Biochemist: The target is an endonuclease from unclassified Haloferuviridae: MTDKANRVYHSWLQSLSQAGWNADKVDSIKFNHGSETAKHQHAKVATAHILRNAGYRIDTEVTHPERGEIDVIAIPTKESQEPFAVELETSPTPETTQDKLERYYDGTPFVECYVVNLSKVGTDVIEMRKDIQMQL

The starting binder is an antibody Fv: VH: QVHLEESGGGLVKPGGSLRLSCVASGFTFSDYWMSWIRQAPGKGLEWLSYINPDGSSISNADSMKGRFTISRDNARSSLYLQVHSLRVEDTAVYYCARSNDIFLAPRGAFDHWGQGTLVTVSS VL: QSALTQPPSASGTPGQRVTISCSGSSSNIAISNVHWYQQLPGTAPKLLIYSNNKRPSGVPDRFSGSRSGTSASLAISGLRSEDEADYYCAAWDQYLLLYVFGTGTKVTVL

Predicted complex (target, then binder):
């Protein structure tokens, strides 16, 4: 990663931390085995790979003491990019999706939160990646 | 300069088939989601299909229902729409369009459009 | 196919402000960015506003957009004769996995 890309990345990490998000300084994929299905874990990995291939750094299981936990965040490495979150939901409704989006935008640097509907995502690895790509 | 040029339209009888083509230049075609959109005479815009950069993910409008097939050939910088079992209501100008979001395309905007190619379905 | 609802027409005199509404749903406009296209007579559509309120290079600042709830709005301030065109909103529908255009609004300059 270039010096410029590194500065952009760390600037956004600082902004997220100042907004109360506990984001690691390491590009990582973390799991919550006790409360996370195998499909959700596989989808998290596929999402992370899609975002890394698009030039983002990622973090997962990103917590906020008052707001909760985000499945995946995309952290820019380019000045033209902005950070966003991805939530992986088994059966989201439009209403619950809108409530979650409002929760993440207020007082945060995130410009978007994409909710992936896992009920529209297959279990085969190749098909899963295609199905998630269509929702990002 | 980004340029998209459609071709392959024409007059066809009901039940006929056509292959529409869109040749791209002035950008790295293989980096972009591409789409077909049509417009019947005097009517609004109707989105038909998206295809991702490597062609592995496709989303189609219900109106296509297995009669239309989107594809791409990145080596030729070309997008295709194979249309079968044409009906009079398929009469329209067919547009090729590029999405402005290289990697997050379903939510993006179409920032460049071709001039369109007219398909007329008439007995 | 589903469509976002727009008024069929809008009009104004030169210099006036015209607004165009775009009505959708909780599965599209409420959770997806809204884009606007201008189609001059006899031409292909052109991107006018993207991501709710952003203008591509070359689009004058008298065009503005906004999104609130399940609705979006395009405003044209300082209306000019060259603004006479059809205008379409569009958004992705996350639950149907479809890109949806509005029904279109014909703007007439009186």
């Amino acid at each position: 990663m270039t010096d410029k890309a590194n500065r952009v990345y760390h600037s956004w990490l600082q902004s997220l931390s100042q907004a109360g998000w506990n984001a690691d300084k390491v590009d990582s994929i973390k799991f919550n085995h006790g409360s996370e299905t195998a499909k959700h874990q596989h989808a998290k990995v596929a999402t992370a790979h899609i975002l890394r291939n698009a030039g983002y750094r990622i973090d997962t299981e990103v917590t906020h003491p008052e707001r909760g936990e985000i499945d995946v965040i995309a952290i820019p490495t380019k000045e033209s990019q902005e950070p966003f979150a991805v939530e992986l939901e088994t059966s989201p409704t439009p209403e619950t999706t809108q409530d979650k989006l409002e929760r993440y935008y207020d007082g945060t640097p995130f410009v978007e939160c994409y909710v992936v509907n896992l009920s529209k995502v297959g279990t085969d690895v190749i098909e899963m990646r295609k199905d998630i790509q269509m929702q990002l | 300069q980004v340029h998209l040029e459609e071709s392959g339209g024409g007059l066809v009888k009901p039940g006929g088939s056509l292959r529409l083509s869109c040749v791209a230049s002035g950008f790295t075609f293989s980096d972009y989601w591409m789409s077909w959109i049509r417009q019947a005479p005097g009517k609004g815009l109707e989105w038909l299909s998206y295809i991702n950069p490597d062609g592995s993910s496709i989303s189609n409008a219900d109106s296509m229902k297995g009669r239309f097939t989107i594809s791409r050939d990145n080596a030729r910088s070309s997008l295709y729409l194979q249309v079968h079992s044409l009906r009079v209501e398929d009469t329209a100008v067919y547009y090729c369009a590029r999405s402005n979001d290289i990697f997050l395309a379903p939510r993006g905007a179409f920032d460049h459009w071709g001039q369109g190619t007219l398909v007329t379905v008439s007995s | 196919q589903s469509a976002l609802t727009q008024p069929p027409s809008a009009s104004g005199t030169p210099g006036q402000r015209v607004t165009i509404s775009c009505s959708g749903s909780s599965s599209n406009i409420a959770i997806s960015n809204v884009h606007w296209y201008q189609q001059l007579p006899g031409t292909a559509p052109k991107l006018l506003i993207y991501s709710n309120n952003k203008r591509p290079s070359g689009v004058p600042d008298r065009f503005s957009g906004s999104r609130s709830g399940t609705s979006a709005s395009l405003a044209i301030s300082g209306l000019r004769s060259e603004d006479e065109a059809d205008y379409y909103c569009a958004a992705w529908d996350q639950y149907l996995l479809l890109y949806v255009f509005g029904t279109g609004t014909k703007v007439t300059v009186l």

Where do they meet?

Structural biologist: At a site combining the target's strand residues F84 and Y114, loop residue E112, and helical stretches around P94 and M134. Numbering runs sequentially along each chain; binder residues carry VH or VL, and bare residues are the target's. All structures and outcomes here are computed, not measured.

Biochemist: In CDR-L3, VL Y95 lies against P92, T93 and P94 and hydrogen-bonds with T93, T97 and K120. Will Y to S at position 95 let the binder engage more strongly?

Structural biologist: No, less strongly, by prediction. No reliable bound arrangement emerges. Serine probably cannot cover the proline-rich surface as a ring does.

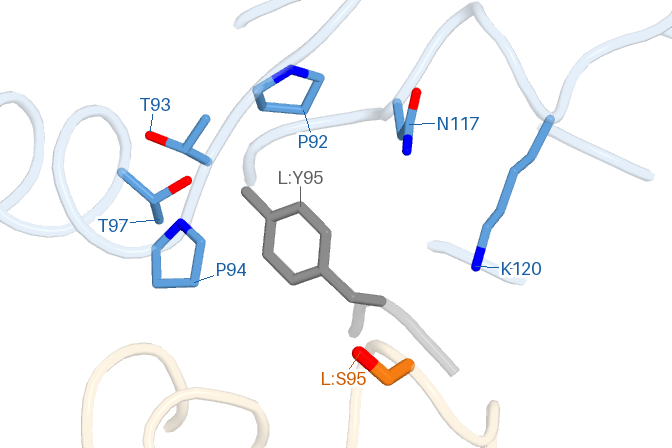
VL Y to S at position 95, near P92, T93 and P94, with the old side chain gray, the new one orange and target residues blue. Dashes in these pictures mark polar contacts in a single prediction; some don't hold up in repeat predictions, and the text doesn't count them.

Biochemist: How does Y to R at position 95 of VL, replacing that same tyrosine, alter the interaction?

Structural biologist: The predicted interaction is diminished, and the binder's placement is uncertain. Arginine has length, but a flexible, charged chain seems a poor substitute for a flat ring.

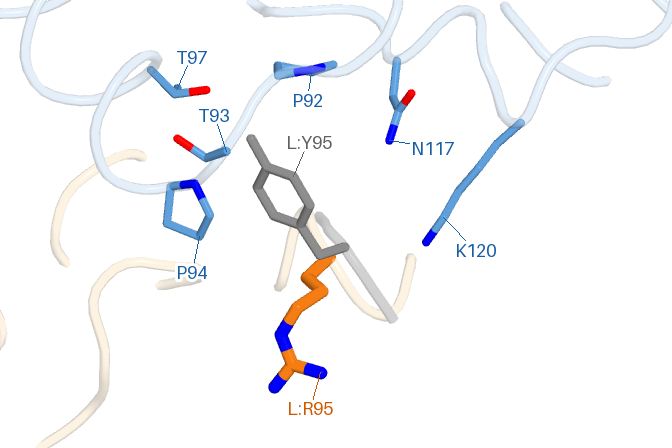
VL Y to R at position 95, near P92, T93 and P94.

Biochemist: VH P106, in CDR-H3, rests on M134. Does binding rise after P to T at position 106?

Structural biologist: Yes, predicted binding rises sharply, and this candidate becomes the running best. The threonine packs against L136 and hydrogen-bonds to its backbone, including a link between main chains. Threonine offers a backbone NH and a hydroxyl, both absent from proline, which may explain the gain. Some contacts elsewhere lapse, but VH Y50 now touches M134 and bonds to its backbone.

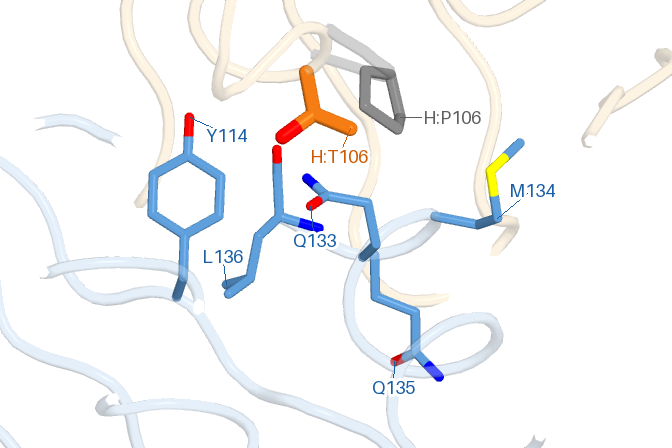
VH P to T at position 106, near M134, Q135 and L136.

Biochemist: VH S57, in CDR-H2, now sits against M134. Following S to E at position 57, how does the binder compare with the running best?

Structural biologist: It is predicted to bind far worse. Glutamate contacts K130 and Q133 instead, with no salt bridge, while VH L104 loses Y56 and VH A105 loses its backbone bond with L136. The longer side chain may displace the binder.

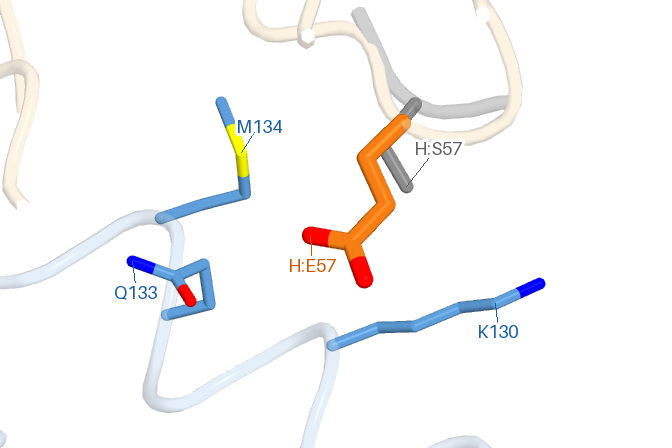
VH S to E at position 57, near K130, Q133 and M134.

Biochemist: VL S32, in CDR-L1, only grazes E112. Would S to P at position 32 be an upgrade?

Structural biologist: No, a predicted downgrade. Proline merely brushes E112 and Y114. VL W92 gains M134, but VH Y50 loses it and VH L104 leaves L51. Proline may constrain the loop while offering the nearby acid nothing.

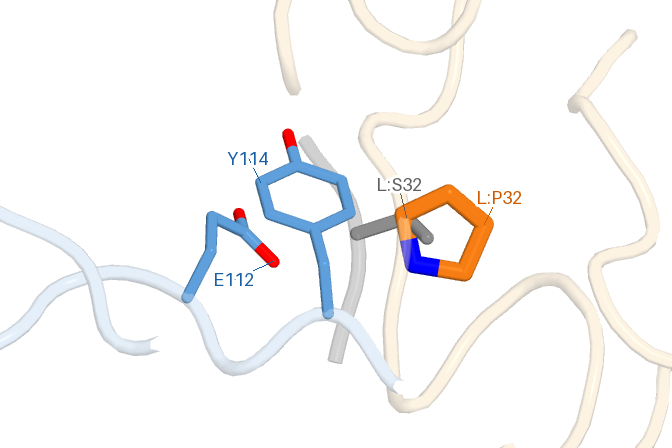
VL S to P at position 32, near E112 and Y114.

Biochemist: VH S59, in CDR-H2, has slight contact with M134. Will S to A at position 59 strengthen engagement?

Structural biologist: No, modelled binding is about as strong, so the running best stands. Alanine is just as peripheral, although VL Q94 gains a bond to the Q135 backbone. The serine hydroxyl appears dispensable.

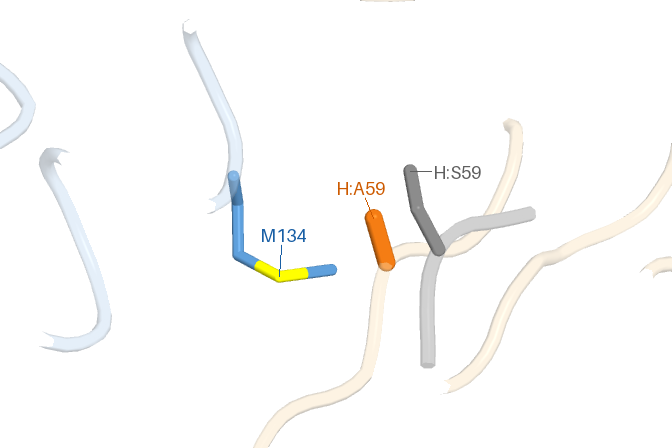
VH S to A at position 59, near M134.

Biochemist: VH R107, in CDR-H3, lies against F84 and Y114 and forms a salt bridge with E112. What does R to S at position 107 do to the interaction?

Structural biologist: It is greatly diminished in the prediction, with no dependable complex to inspect. Serine presumably lacks both the reach for the aromatic rings and the charge for E112.

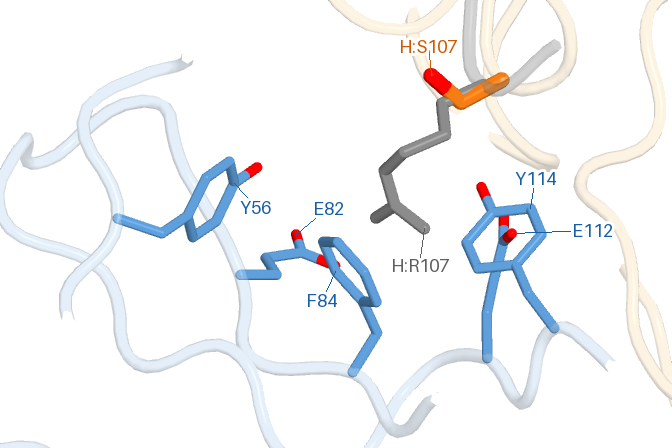
VH R to S at position 107, near F84, E112 and Y114.

Biochemist: Back to VH S57, against M134. Does binding rise after S to F at position 57?

Structural biologist: No, computed binding falls steeply. The ring packs against K130 and M134, and some contacts appear elsewhere, but VH W33 and VH Y50 both lose M134. Taken with glutamate, this suggests limited room here.

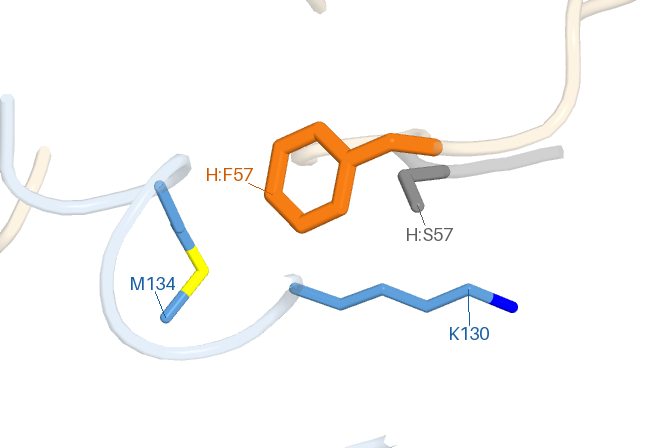
VH S to F at position 57, near K130 and M134.

Biochemist: In the running best, VL Y95 rests on P94. How does the candidate with Y to T at position 95 compare?

Structural biologist: It is expected to bind far worse, and its position on the target is unresolved. Threonine's hydroxyl and methyl apparently cannot replace a broad aromatic face.

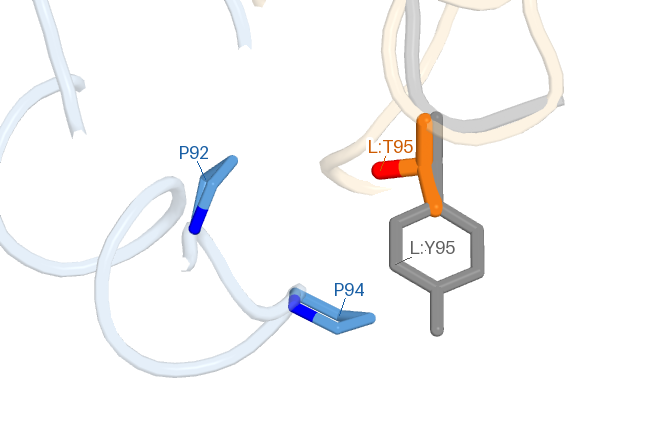
VL Y to T at position 95, laid onto the earlier design's pose, near P92 and P94.

Biochemist: Suppose that tyrosine on P94 takes a different mutation, Y to D at position 95 of VL. An upgrade?

Structural biologist: No, a large predicted downgrade, again without a trustworthy pose. Aspartate is short and charged. Every replacement tried removes the ring, which is probably what this surface needs.

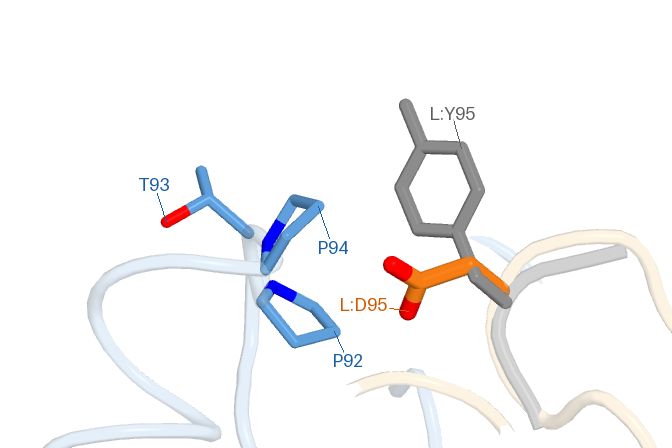
VL Y to D at position 95, laid onto the earlier design's pose, near P92, T93 and P94.

Biochemist: VH R107 still contacts F84, Y114 and E112. Will R to I at position 107 give stronger engagement?

Structural biologist: No, much weaker, by prediction, and no convincing arrangement is found. Isoleucine is hydrophobic enough for aromatic neighbours but, like serine, lacks the length and charge that seem to matter.

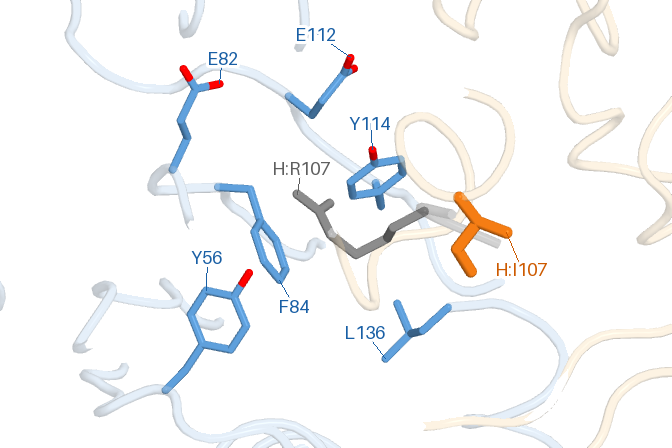
VH R to I at position 107, near F84, E112 and Y114.

Biochemist: VH T106 packs against L136 and bonds to its backbone. How does T to S at position 106 alter the interaction?

Structural biologist: The modelled interaction is diminished. Serine keeps one hydrogen bond to L136 but loses the packing and the link between main chains. VH Y50 also leaves M134, and VH A105 loses its bond with L136. Threonine's methyl probably helps seat the loop.

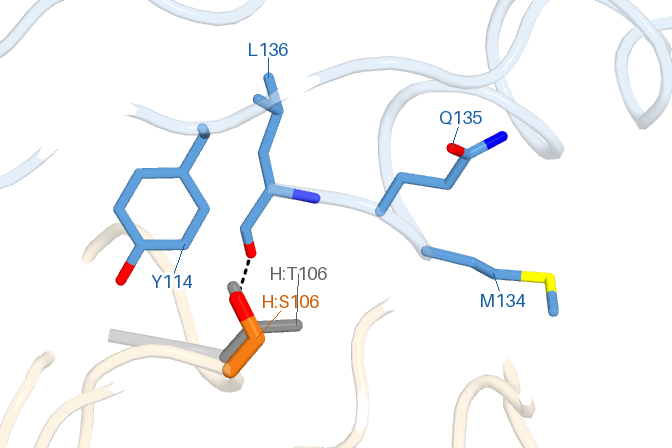
VH T to S at position 106, near M134, Q135 and L136.

Biochemist: VL I31, in CDR-L1, touches T97 and L101, and its backbone bonds with that of C113. Does binding rise after I to S at position 31?

Structural biologist: Yes, predicted binding rises, and this mutation joins VH T106 in the running best. Serine gives up T97 but keeps L101 and the C113 bond, while VL Q94 gains packing against V115. A smaller residue may let the light chain settle against that strand.

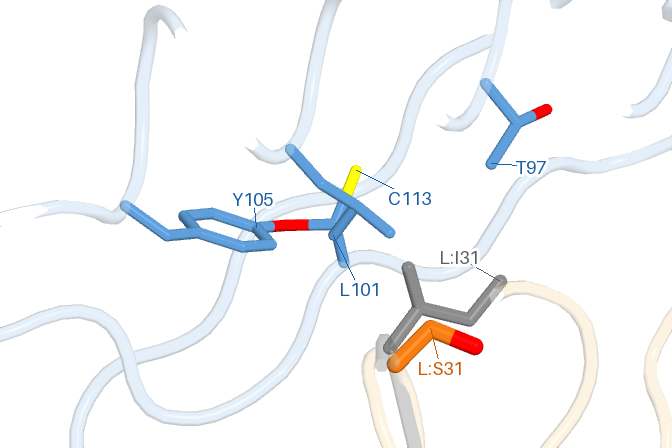
VL I to S at position 31, near T97, L101 and C113.

Biochemist: VH F103, in CDR-H3, covers N53 and A54, and its backbone bonds to Q133. Following F to V at position 103, how does the binder compare?

Structural biologist: It is predicted to bind far worse. Valine keeps the same partners, so local contacts do not explain the drop. However, VH Y50 loses M134 and VL S31 loses its C113 bond, suggesting that the ring helps position the whole Fv.

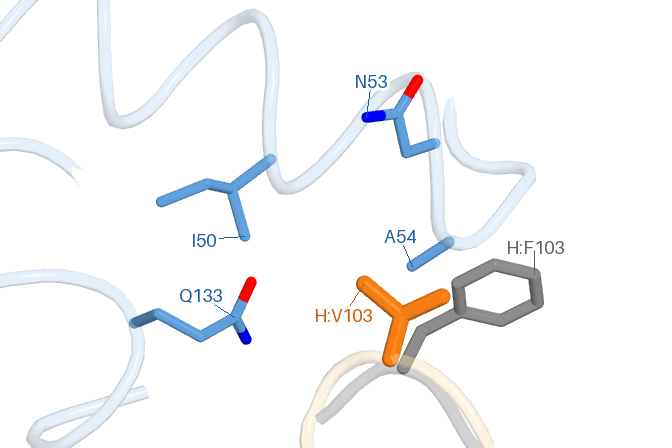
VH F to V at position 103, near N53, A54 and Q133.

Biochemist: VL S32 now skims E112 and Y114. Would S to R at position 32 be an upgrade?

Structural biologist: Yes, a large predicted upgrade, and the new running best. Arginine forms a salt bridge with E112, and both packs against and hydrogen-bonds to Y114. Its length and charge likely turn near misses into useful contacts.

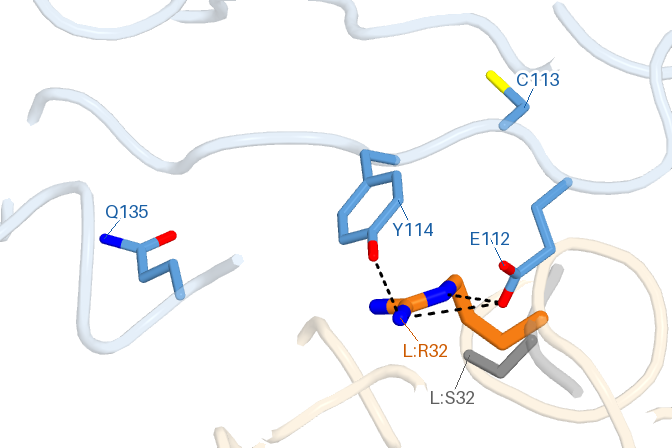
VL S to R at position 32, near E112 and Y114.

Biochemist: Which candidate is best overall?

Structural biologist: That one, combining VH T106, VL S31 and VL R32. It is predicted to bind far better than the start, with a confidently modelled interface. Its sequence is: VH: QVHLEESGGGLVKPGGSLRLSCVASGFTFSDYWMSWIRQAPGKGLEWLSYINPDGSSISNADSMKGRFTISRDNARSSLYLQVHSLRVEDTAVYYCARSNDIFLATRGAFDHWGQGTLVTVSS VL: QSALTQPPSASGTPGQRVTISCSGSSSNIASRNVHWYQQLPGTAPKLLIYSNNKRPSGVPDRFSGSRSGTSASLAISGLRSEDEADYYCAAWDQYLLLYVFGTGTKVTVL

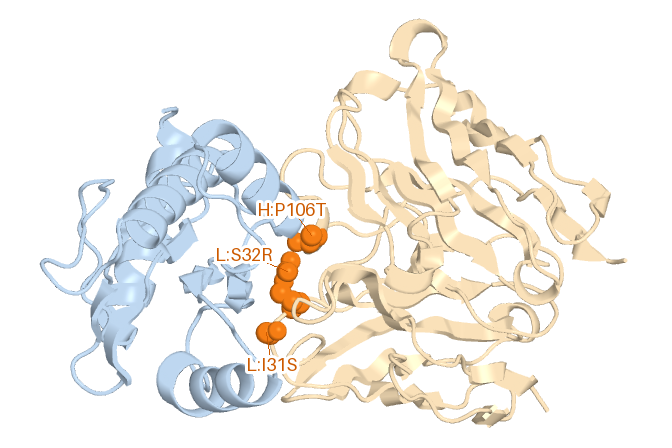
The whole final complex, with the target pale blue, the binder pale orange and side chains that differ from the start as orange spheres.

Biochemist: What does this target want from a binder?

Structural biologist: The predictions favor long, positive side chains at VH 107 and VL 32, both pairing with E112 while packing against F84 and Y114 respectively. They favor aromatic rings at VL 95, over P94, and VH 103, over N53 and A54. At VH 106 they prefer threonine, which both bonds and packs with L136. Serine suits VL 31 and VH 57, and VH 59 tolerates alanine.

They argue against proline at VH 106 or VL 32, larger residues at VH 57, and replacing either ring or VH R107. Several weaker candidates also lose the contact between VH Y50 and M134, so it seems worth preserving.